A phenylalanine on a helix lay at the heart of this site, with a methionine and a leucine beside it, a lysine and an aspartate farther along, and a loop nearby. The target was an alpha-D-phosphohexomutase alpha/beta/alpha domain-containing protein from the Patescibacteria group, and the binder was an antibody Fv. Every structure and every shift in binding was predicted and scored by computer, with nothing measured at the bench.

Target: MPIYMRKDLASRKMVFKGYDIRGTYPDQINEELVEEVSRALIKKVFGKGKVVVGHDVRKSSPQLYKAVLGALKALEGVEVLEVGLMTTPMLAFLIKDTNAVGGICITASHNPKEYNGLKMIKGGEDLKVVGGKEIYELMR

Starting Fv: VH: QVQLQESGPGLVKPSQTLSLTCSFSGFSEPLSSILAGWIRQPSGKGLEWLAYILSGSMKRYNPSLKSRLTISKDTSKNQVSLKITSVTAADTAVYFCARFYGPFFDYWGQGTLVTVSS VL: DIQMTQSTSSLSASVGDRVTITCRASQRIDKNLAWYQQKPGKAVKLLIYYASKLQSGVPSRFSGSGSGTDYTLTISSLQQEDFATYFCQQFYDGPFTFGQGTKLEIK

Predicted structure:
Amino acid sequence: MPIYMRKDLASRKMVFKGYDIRGTYPDQINEELVEEVSRALIKKVFGKGKVVVGHDVRKSSPQLYKAVLGALKALEGVEVLEVGLMTTPMLAFLIKDTNAVGGICITASHNPKEYNGLKMIKGGEDLKVVGGKEIYELMR
Amino acid sequence: QVQLQESGPGLVKPSQTLSLTCSFSGFSEPLSSILAGWIRQPSGKGLEWLAYILSGSMKRYNPSLKSRLTISKDTSKNQVSLKITSVTAADTAVYFCARFYGPFFDYWGQGTLVTVSS
Amino acid sequence: DIQMTQSTSSLSASVGDRVTITCRASQRIDKNLAWYQQKPGKAVKLLIYYASKLQSGVPSRFSGSGSGTDYTLTISSLQQEDFATYFCQQFYDGPFTFGQGTKLEIK
């Protein structure tokens, strides 16, 4: 789909999974979607504060990473901790170590190379994985 | 071939600043995306974590040495550096750099010995 | 700081033996533990991460186990090249801390 064609949130529901967000780049997961999710995470889940952001080695990860960074940096009260190349386990560690309100990793784990997605963790006394379906309902 | 190589002064006098560099080569990722850390091993003792660096502005230090440590990354030279101010005999150690990946260190250099002596 | 204790500083064993090296944390670290091998004059090698996961390229005779505060590294059939010092490291909380090491000597 051309990037200038906007899609309704409901038409993208399939990418919002139980524990994360996953789909093919750029058709299902793209810069527009990750920007929307990032803004919603601040507004509905993390609140303002430090946010850890990193990405895996996939070819589409740098573009999605830049989009997430751009969306977060535009928000008041958000300090973006730019990690760069990161594993998912490192996301959980860094949220604790930096006292971040949350974190985002651009990754699709072991999915085929054309896939990408978001893993999202809320900070706090106990870290909490933010499910794709959870954030979808909050964005509605 | 992936390689990390430490470079240091060998001998440093007490009260001076110890400066170390670590050169990265053979990684497919650019140094701006590589996370790194420093670990030391005093003679006859175990390993002591000193610092890690994520982005150019994000650094973490061992609290026991925090005021004396500076870690930095120079992507134009493919180097990560560590400085330790006001050294004493207690800073005599083998110093290692390592890639910090998955909150542990998966690639290490061979280490460089630094002796603090007058 | 979380203290990591390796109660045995040196072990002697023969090729073919099963060897177990222990590591104890001063508080629960919930499997946030790595094992390293150090040989004189060589780069340190990561063996095990998250207490039990084998690093790529490490022989399957190495294994890790444990939970809470108590962890073990096992070499199921000791080989000549396994003569080294072994360290554990916790990554549950900063600062990262290491055990003092266990030197494995071949009889």

Numbering is sequential along each chain, and binder residues are labelled heavy or light. The starting Fv served as the first baseline.

The first mutant changed heavy Arg60 to Tyr in CDR-H2, where the arginine lay against target Asp97 and Thr98 and formed a salt bridge with the aspartate. It ranked far lower. No reliable pose emerged, plausibly because a rigid, neutral ring could not replace a flexible cation.

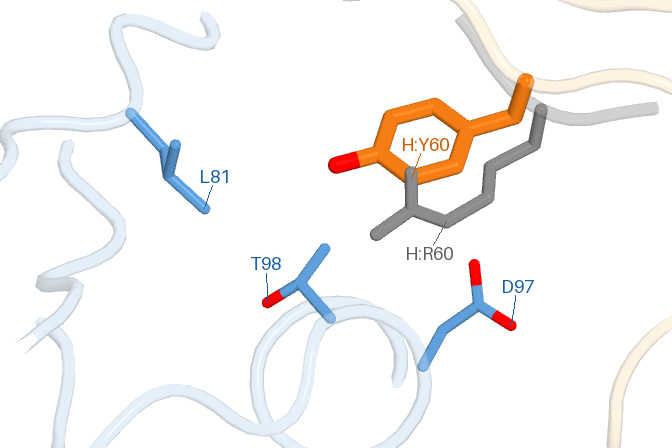
Heavy Arg60 to Tyr, with the old side chain gray, the new one orange, and target Leu81, Asp97 and Thr98 blue. Throughout, dashed lines are the polar contacts of just the one model drawn; a bond that most other predictions lack is treated as absent in the text.

Heavy Ser33 to Phe enlarged a CDR-H1 residue that only grazed target Leu85. The ranking hardly moved, and serine stayed. The ring did settle against Leu85, but that extra hydrophobic contact brought no evident benefit.

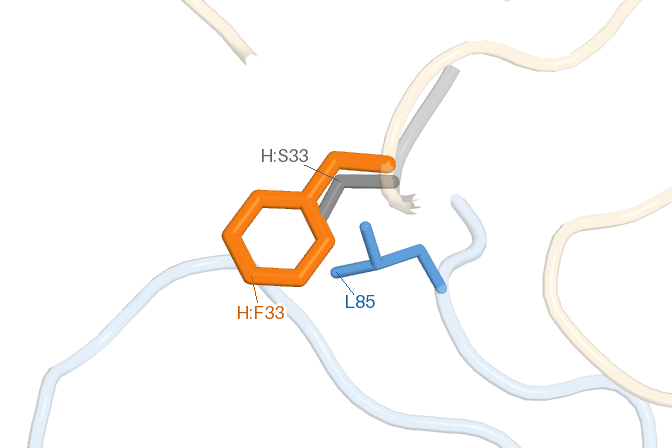
Heavy Ser33 to Phe near target Leu85, with the old binder laid onto the new pose.

In CDR-H3, heavy Tyr101 to Arg replaced a ring resting on target Leu85 and Thr87. This mutant was about level with the baseline and was set aside. Arginine merely brushed target Leu85 and Met90, and heavy Glu29 lost its contact with that leucine, suggesting that this packing mattered little.

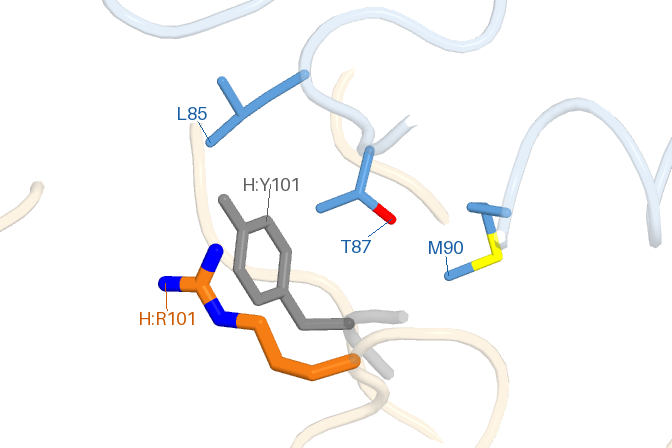
Heavy Tyr101 to Arg, with target Leu85, Thr87 and Met90.

Light Phe91 to His altered a CDR-L3 residue at the fringe of target Phe93. It made no appreciable difference and was not kept. Histidine made the same faint contact, so a more polar ring seemed acceptable.

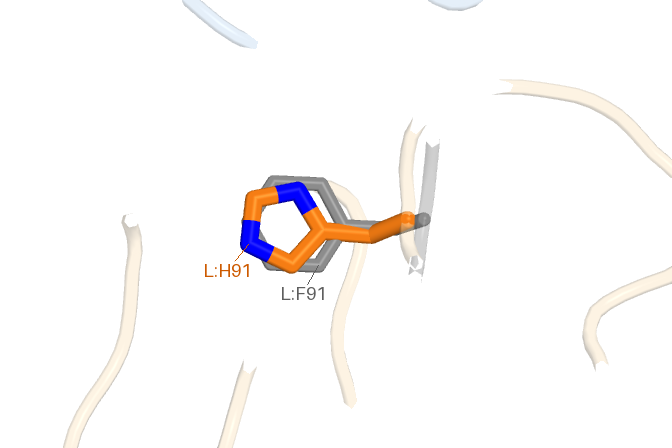
Close-up of light Phe91 to His.

Next door, light Tyr92 to Asn changed a residue with a backbone hydrogen bond to target Lys96. The mutant ranked higher and became the baseline. That bond persisted, while light Asp93 gained a salt bridge to the same lysine and heavy Ser33 a main-chain hydrogen bond with target Leu85. The smaller side chain may have let the loops seat better.

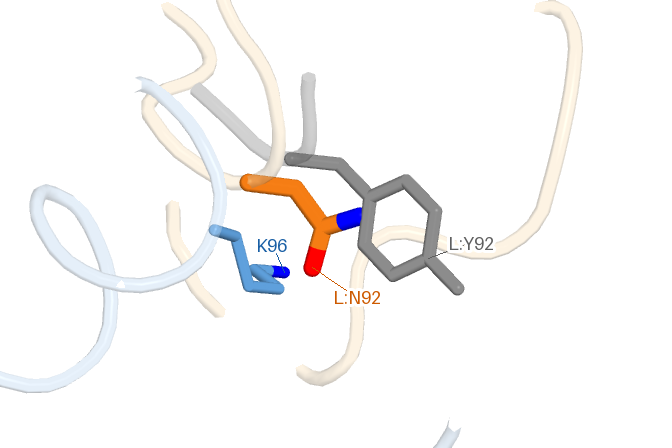
Light Tyr92 to Asn beside target Lys96.

On this background came heavy Arg60 to His. The arginine held target Asp97 by both a salt bridge and a hydrogen bond to its backbone, and also touched target Thr98. Histidine was inferior by the score. It still contacted and hydrogen-bonded Asp97 but, being shorter and mostly neutral, probably could not supply the charge pairing.

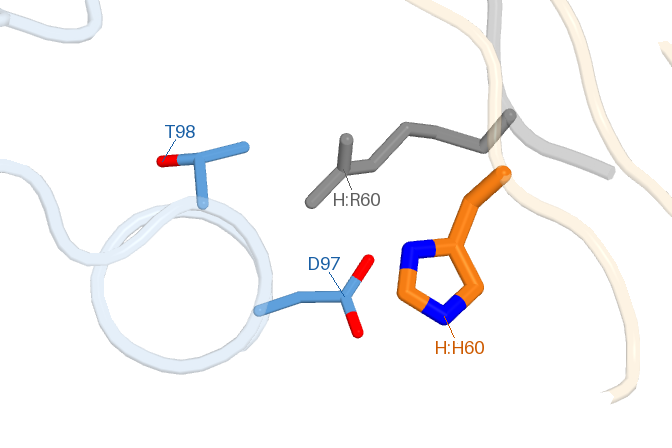
Heavy Arg60 to His, with target Asp97 and Thr98.

Heavy Pro103 to Ser replaced a CDR-H3 residue nestled against target Pro89, Met90 and Phe93. The change was expected to hurt. Serine retained only Phe93, and other contacts with target Val83, Leu85 and Thr87 fell away. Proline likely provided both a nonpolar surface and a restraint on the loop.

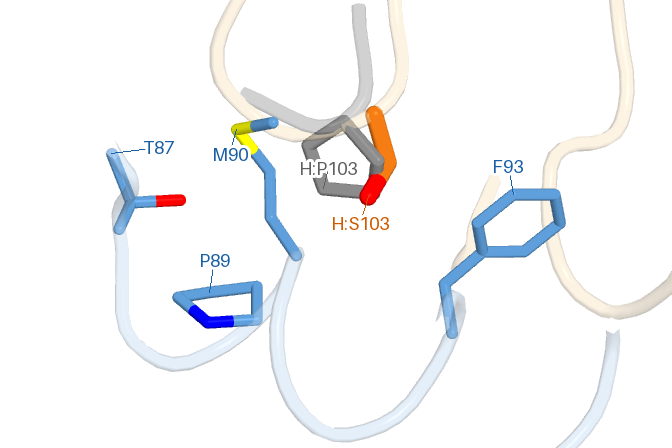
Heavy Pro103 to Ser among target Thr87, Pro89, Met90 and Phe93.

Light Phe91 to Val put a small branched residue where the ring had skimmed target Phe93. It ranked far below the baseline, with no convincing pose. So slight a contact could not explain this. Since histidine had been tolerated, a ring here may have supported the antibody's own loops.

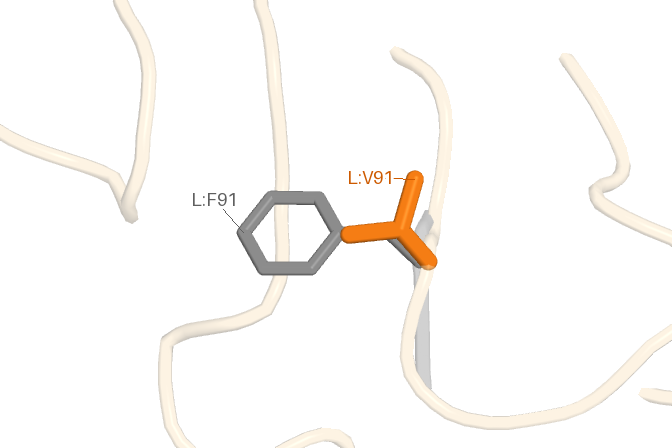
Close-up of light Phe91 to Val.

Heavy Phe100 to Leu trimmed a CDR-H3 side chain that leaned on target Met90 and Phe93. Superior by the score, it was carried forward with light Asn92. Leucine scarcely reached Met90, and backbone hydrogen bonding to target Thr87 passed from heavy Gly102 to heavy Tyr101. Perhaps reduced bulk let the loop settle, outweighing the lost packing.

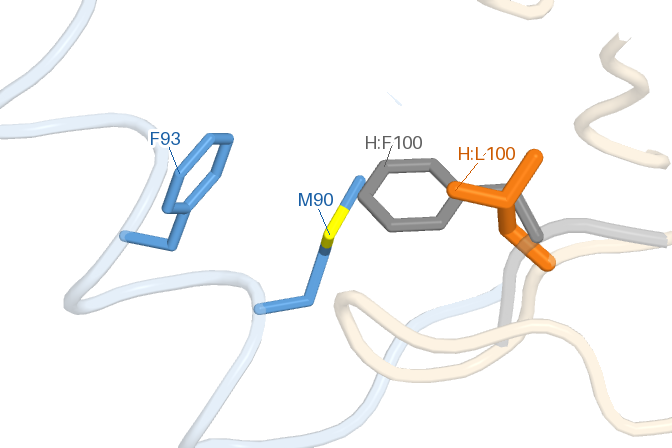
Heavy Phe100 to Leu near target Met90 and Phe93.

Heavy Arg60 to Asn placed a short amide where arginine was salt-bridged and hydrogen-bonded to target Asp97. This mutant ranked lower. A hydrogen bond to Asp97 remained, but the bridge went, along with heavy-chain contacts to target Val83, Met86 and Leu94. Hydrogen bonding alone apparently could not substitute for arginine's charge and reach.

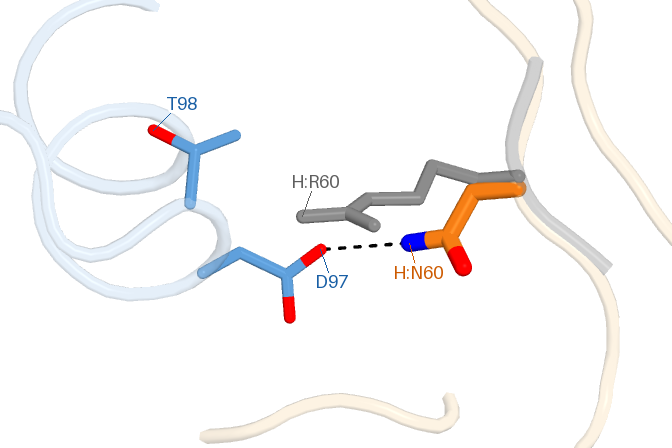
Heavy Arg60 to Asn, with target Asp97 and Thr98.

Heavy Tyr52 to Gly removed a CDR-H2 ring lying across target Phe93 and Leu94. The result was far inferior by the score, and the complex could not be placed with confidence. Glycine probably left a cavity over the hydrophobic patch and loosened the backbone.

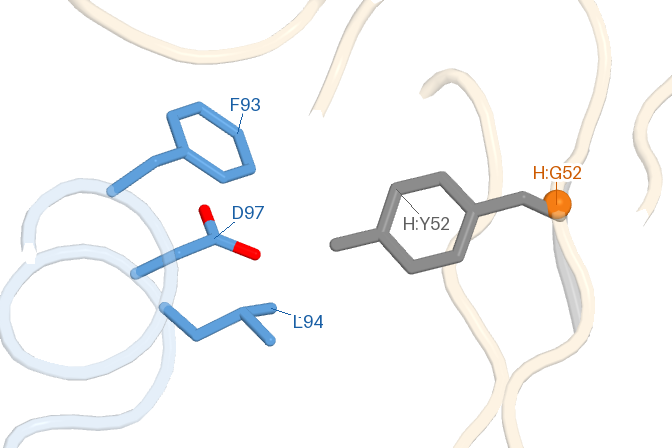
Heavy Tyr52 to Gly laid onto the earlier pose, with target Phe93, Leu94 and Asp97.

Heavy Pro103 to Asp introduced a carboxylate where proline met target Pro89, Met90 and Phe93. It was expected to hurt severely, and it gave no dependable pose. The cost of burying a charge among nonpolar residues would explain why it fared worse than serine had.

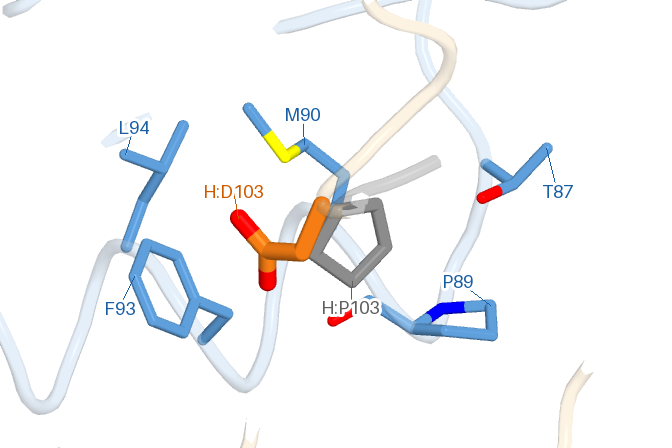
Heavy Pro103 to Asp laid onto the earlier pose, with target Thr87, Pro89, Met90, Phe93 and Leu94.

Heavy Gly102 to Trp added a large ring to a CDR-H3 position in marginal contact with target Thr87 and Met90. The mutant ranked far higher and became the baseline. The indole packed against target Met90 and Phe93, and the pose shifted. Heavy Leu54 now met target Met90, while heavy Ser55 and Gly56 gained hydrogen bonds to the backbone of target Leu85 and Val83, respectively. Heavy Glu29, Ser33 and Leu35 gave up contacts with that loop. Tryptophan seemed to fill out the hydrophobic interface, with CDR-H2 taking over from CDR-H1.

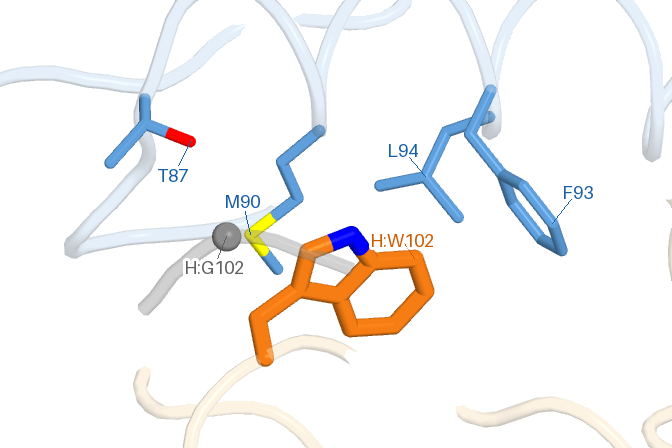
Heavy Gly102 to Trp, with target Thr87, Met90, Phe93 and Leu94.

Light Phe96 to Thr exchanged a CDR-L3 ring that sat against target Phe93 for a small polar group. It ranked much lower. Threonine made no consistent contact with the target, suggesting that the packing between the two rings was important even with heavy Trp102 present.

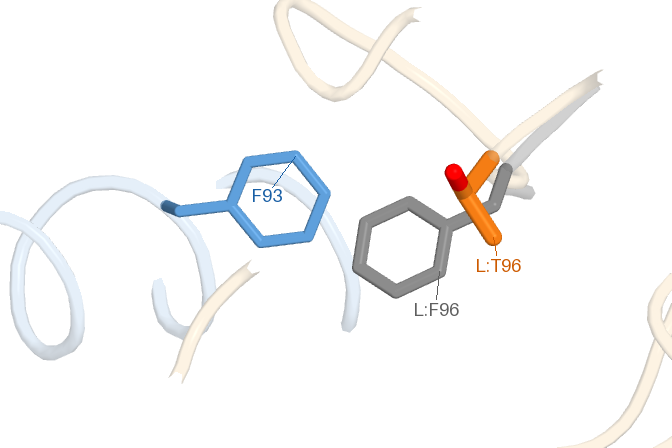
Light Phe96 to Thr beside target Phe93.

Light Pro95 to His changed the adjacent residue, which only just reached target Asp97. By the score it was greatly inferior, and its pose was uncertain. The contact offered little explanation, though proline may have shaped the turn that presented light Phe96.

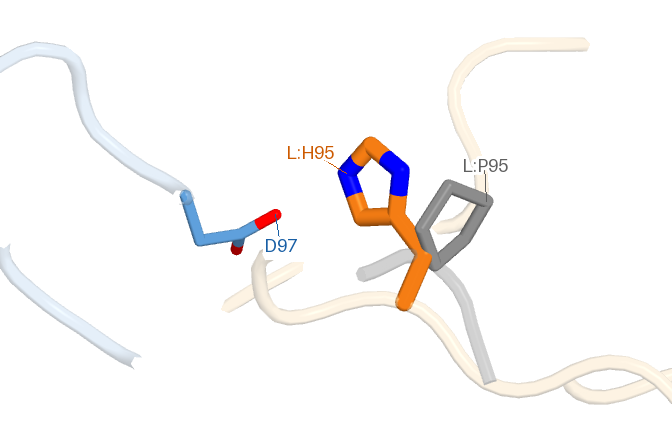
Light Pro95 to His laid onto the earlier pose, near target Asp97.

Heavy Ser55 to Thr added a methyl group to a residue hydrogen-bonded to the backbone of target Val83 and Leu85. The ranking was essentially unchanged, so serine remained. Threonine lacked the main-chain pairing with Val83 but still bonded to both backbones and packed against Leu85. The shared hydroxyl probably made the two interchangeable.

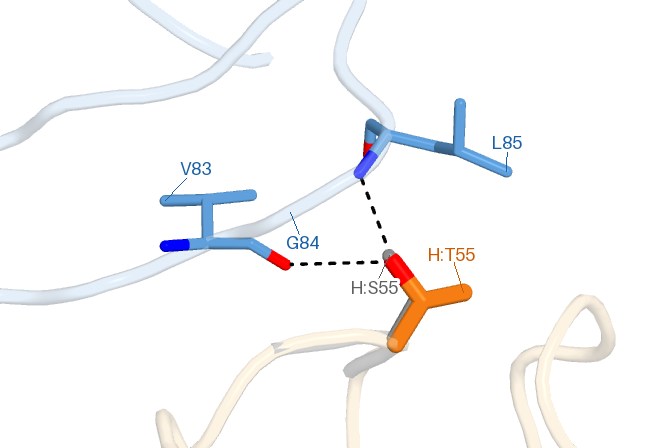
Heavy Ser55 to Thr along target Val83, Gly84 and Leu85.

Heavy Tyr52 to Trp enlarged a ring that by now only skirted target Phe93, Leu94 and Asp97. It ranked lower than the baseline. Tryptophan gained packing with Leu94, but heavy Arg60 lost its packing against target Asp97 and Thr98, as though the larger ring had crowded it.

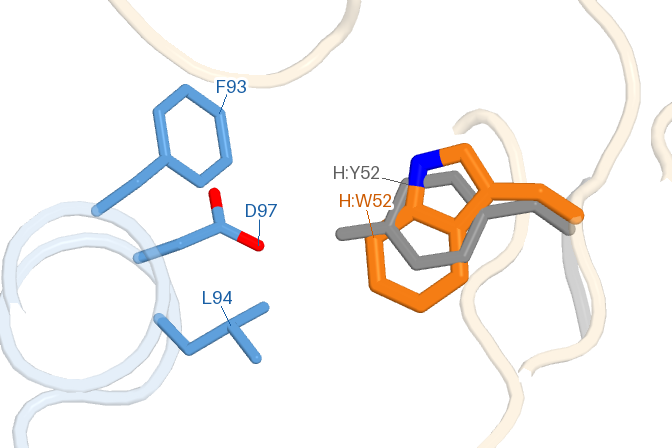
Heavy Tyr52 to Trp, with target Phe93, Leu94 and Asp97.

The best design overall combined light Tyr92 to Asn, heavy Phe100 to Leu and heavy Gly102 to Trp. It ranked far higher than the start, and its interface was predicted with confidence.

Final Fv: VH: QVQLQESGPGLVKPSQTLSLTCSFSGFSEPLSSILAGWIRQPSGKGLEWLAYILSGSMKRYNPSLKSRLTISKDTSKNQVSLKITSVTAADTAVYFCARLYWPFFDYWGQGTLVTVSS VL: DIQMTQSTSSLSASVGDRVTITCRASQRIDKNLAWYQQKPGKAVKLLIYYASKLQSGVPSRFSGSGSGTDYTLTISSLQQEDFATYFCQQFNDGPFTFGQGTKLEIK

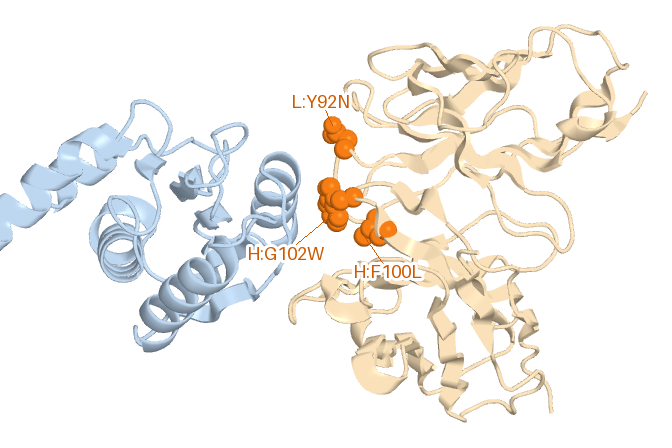
The whole final complex, with the target pale blue, the binder pale orange and the side chains that differ from the start as orange spheres.

The predictions favored aromatic cover for the target's hydrophobic helix, with heavy Trp102 over Met90 and Phe93 and light Phe96 against the latter. They also favored complementary charges alongside, pairing heavy Arg60 with target Asp97 and light Asp93 with target Lys96. Along target Leu81 to Leu85, the preferred pose used backbone hydrogen bonds from heavy Ser55, Gly56 and Ser57, flanked by nonpolar heavy Leu54 and Met58, and either serine or threonine served at heavy position 55.

Around those contacts, the predictions preferred the smaller heavy Leu100 and light Asn92, prolines at heavy 103 and light 95, a ring at light 91, and tyrosine over glycine or tryptophan at heavy 52. The changes to avoid, by these predictions, were removing the arginine's charge, putting polar or charged groups against the hydrophobic patch, and stripping out rings or prolines merely because they made little contact with the target.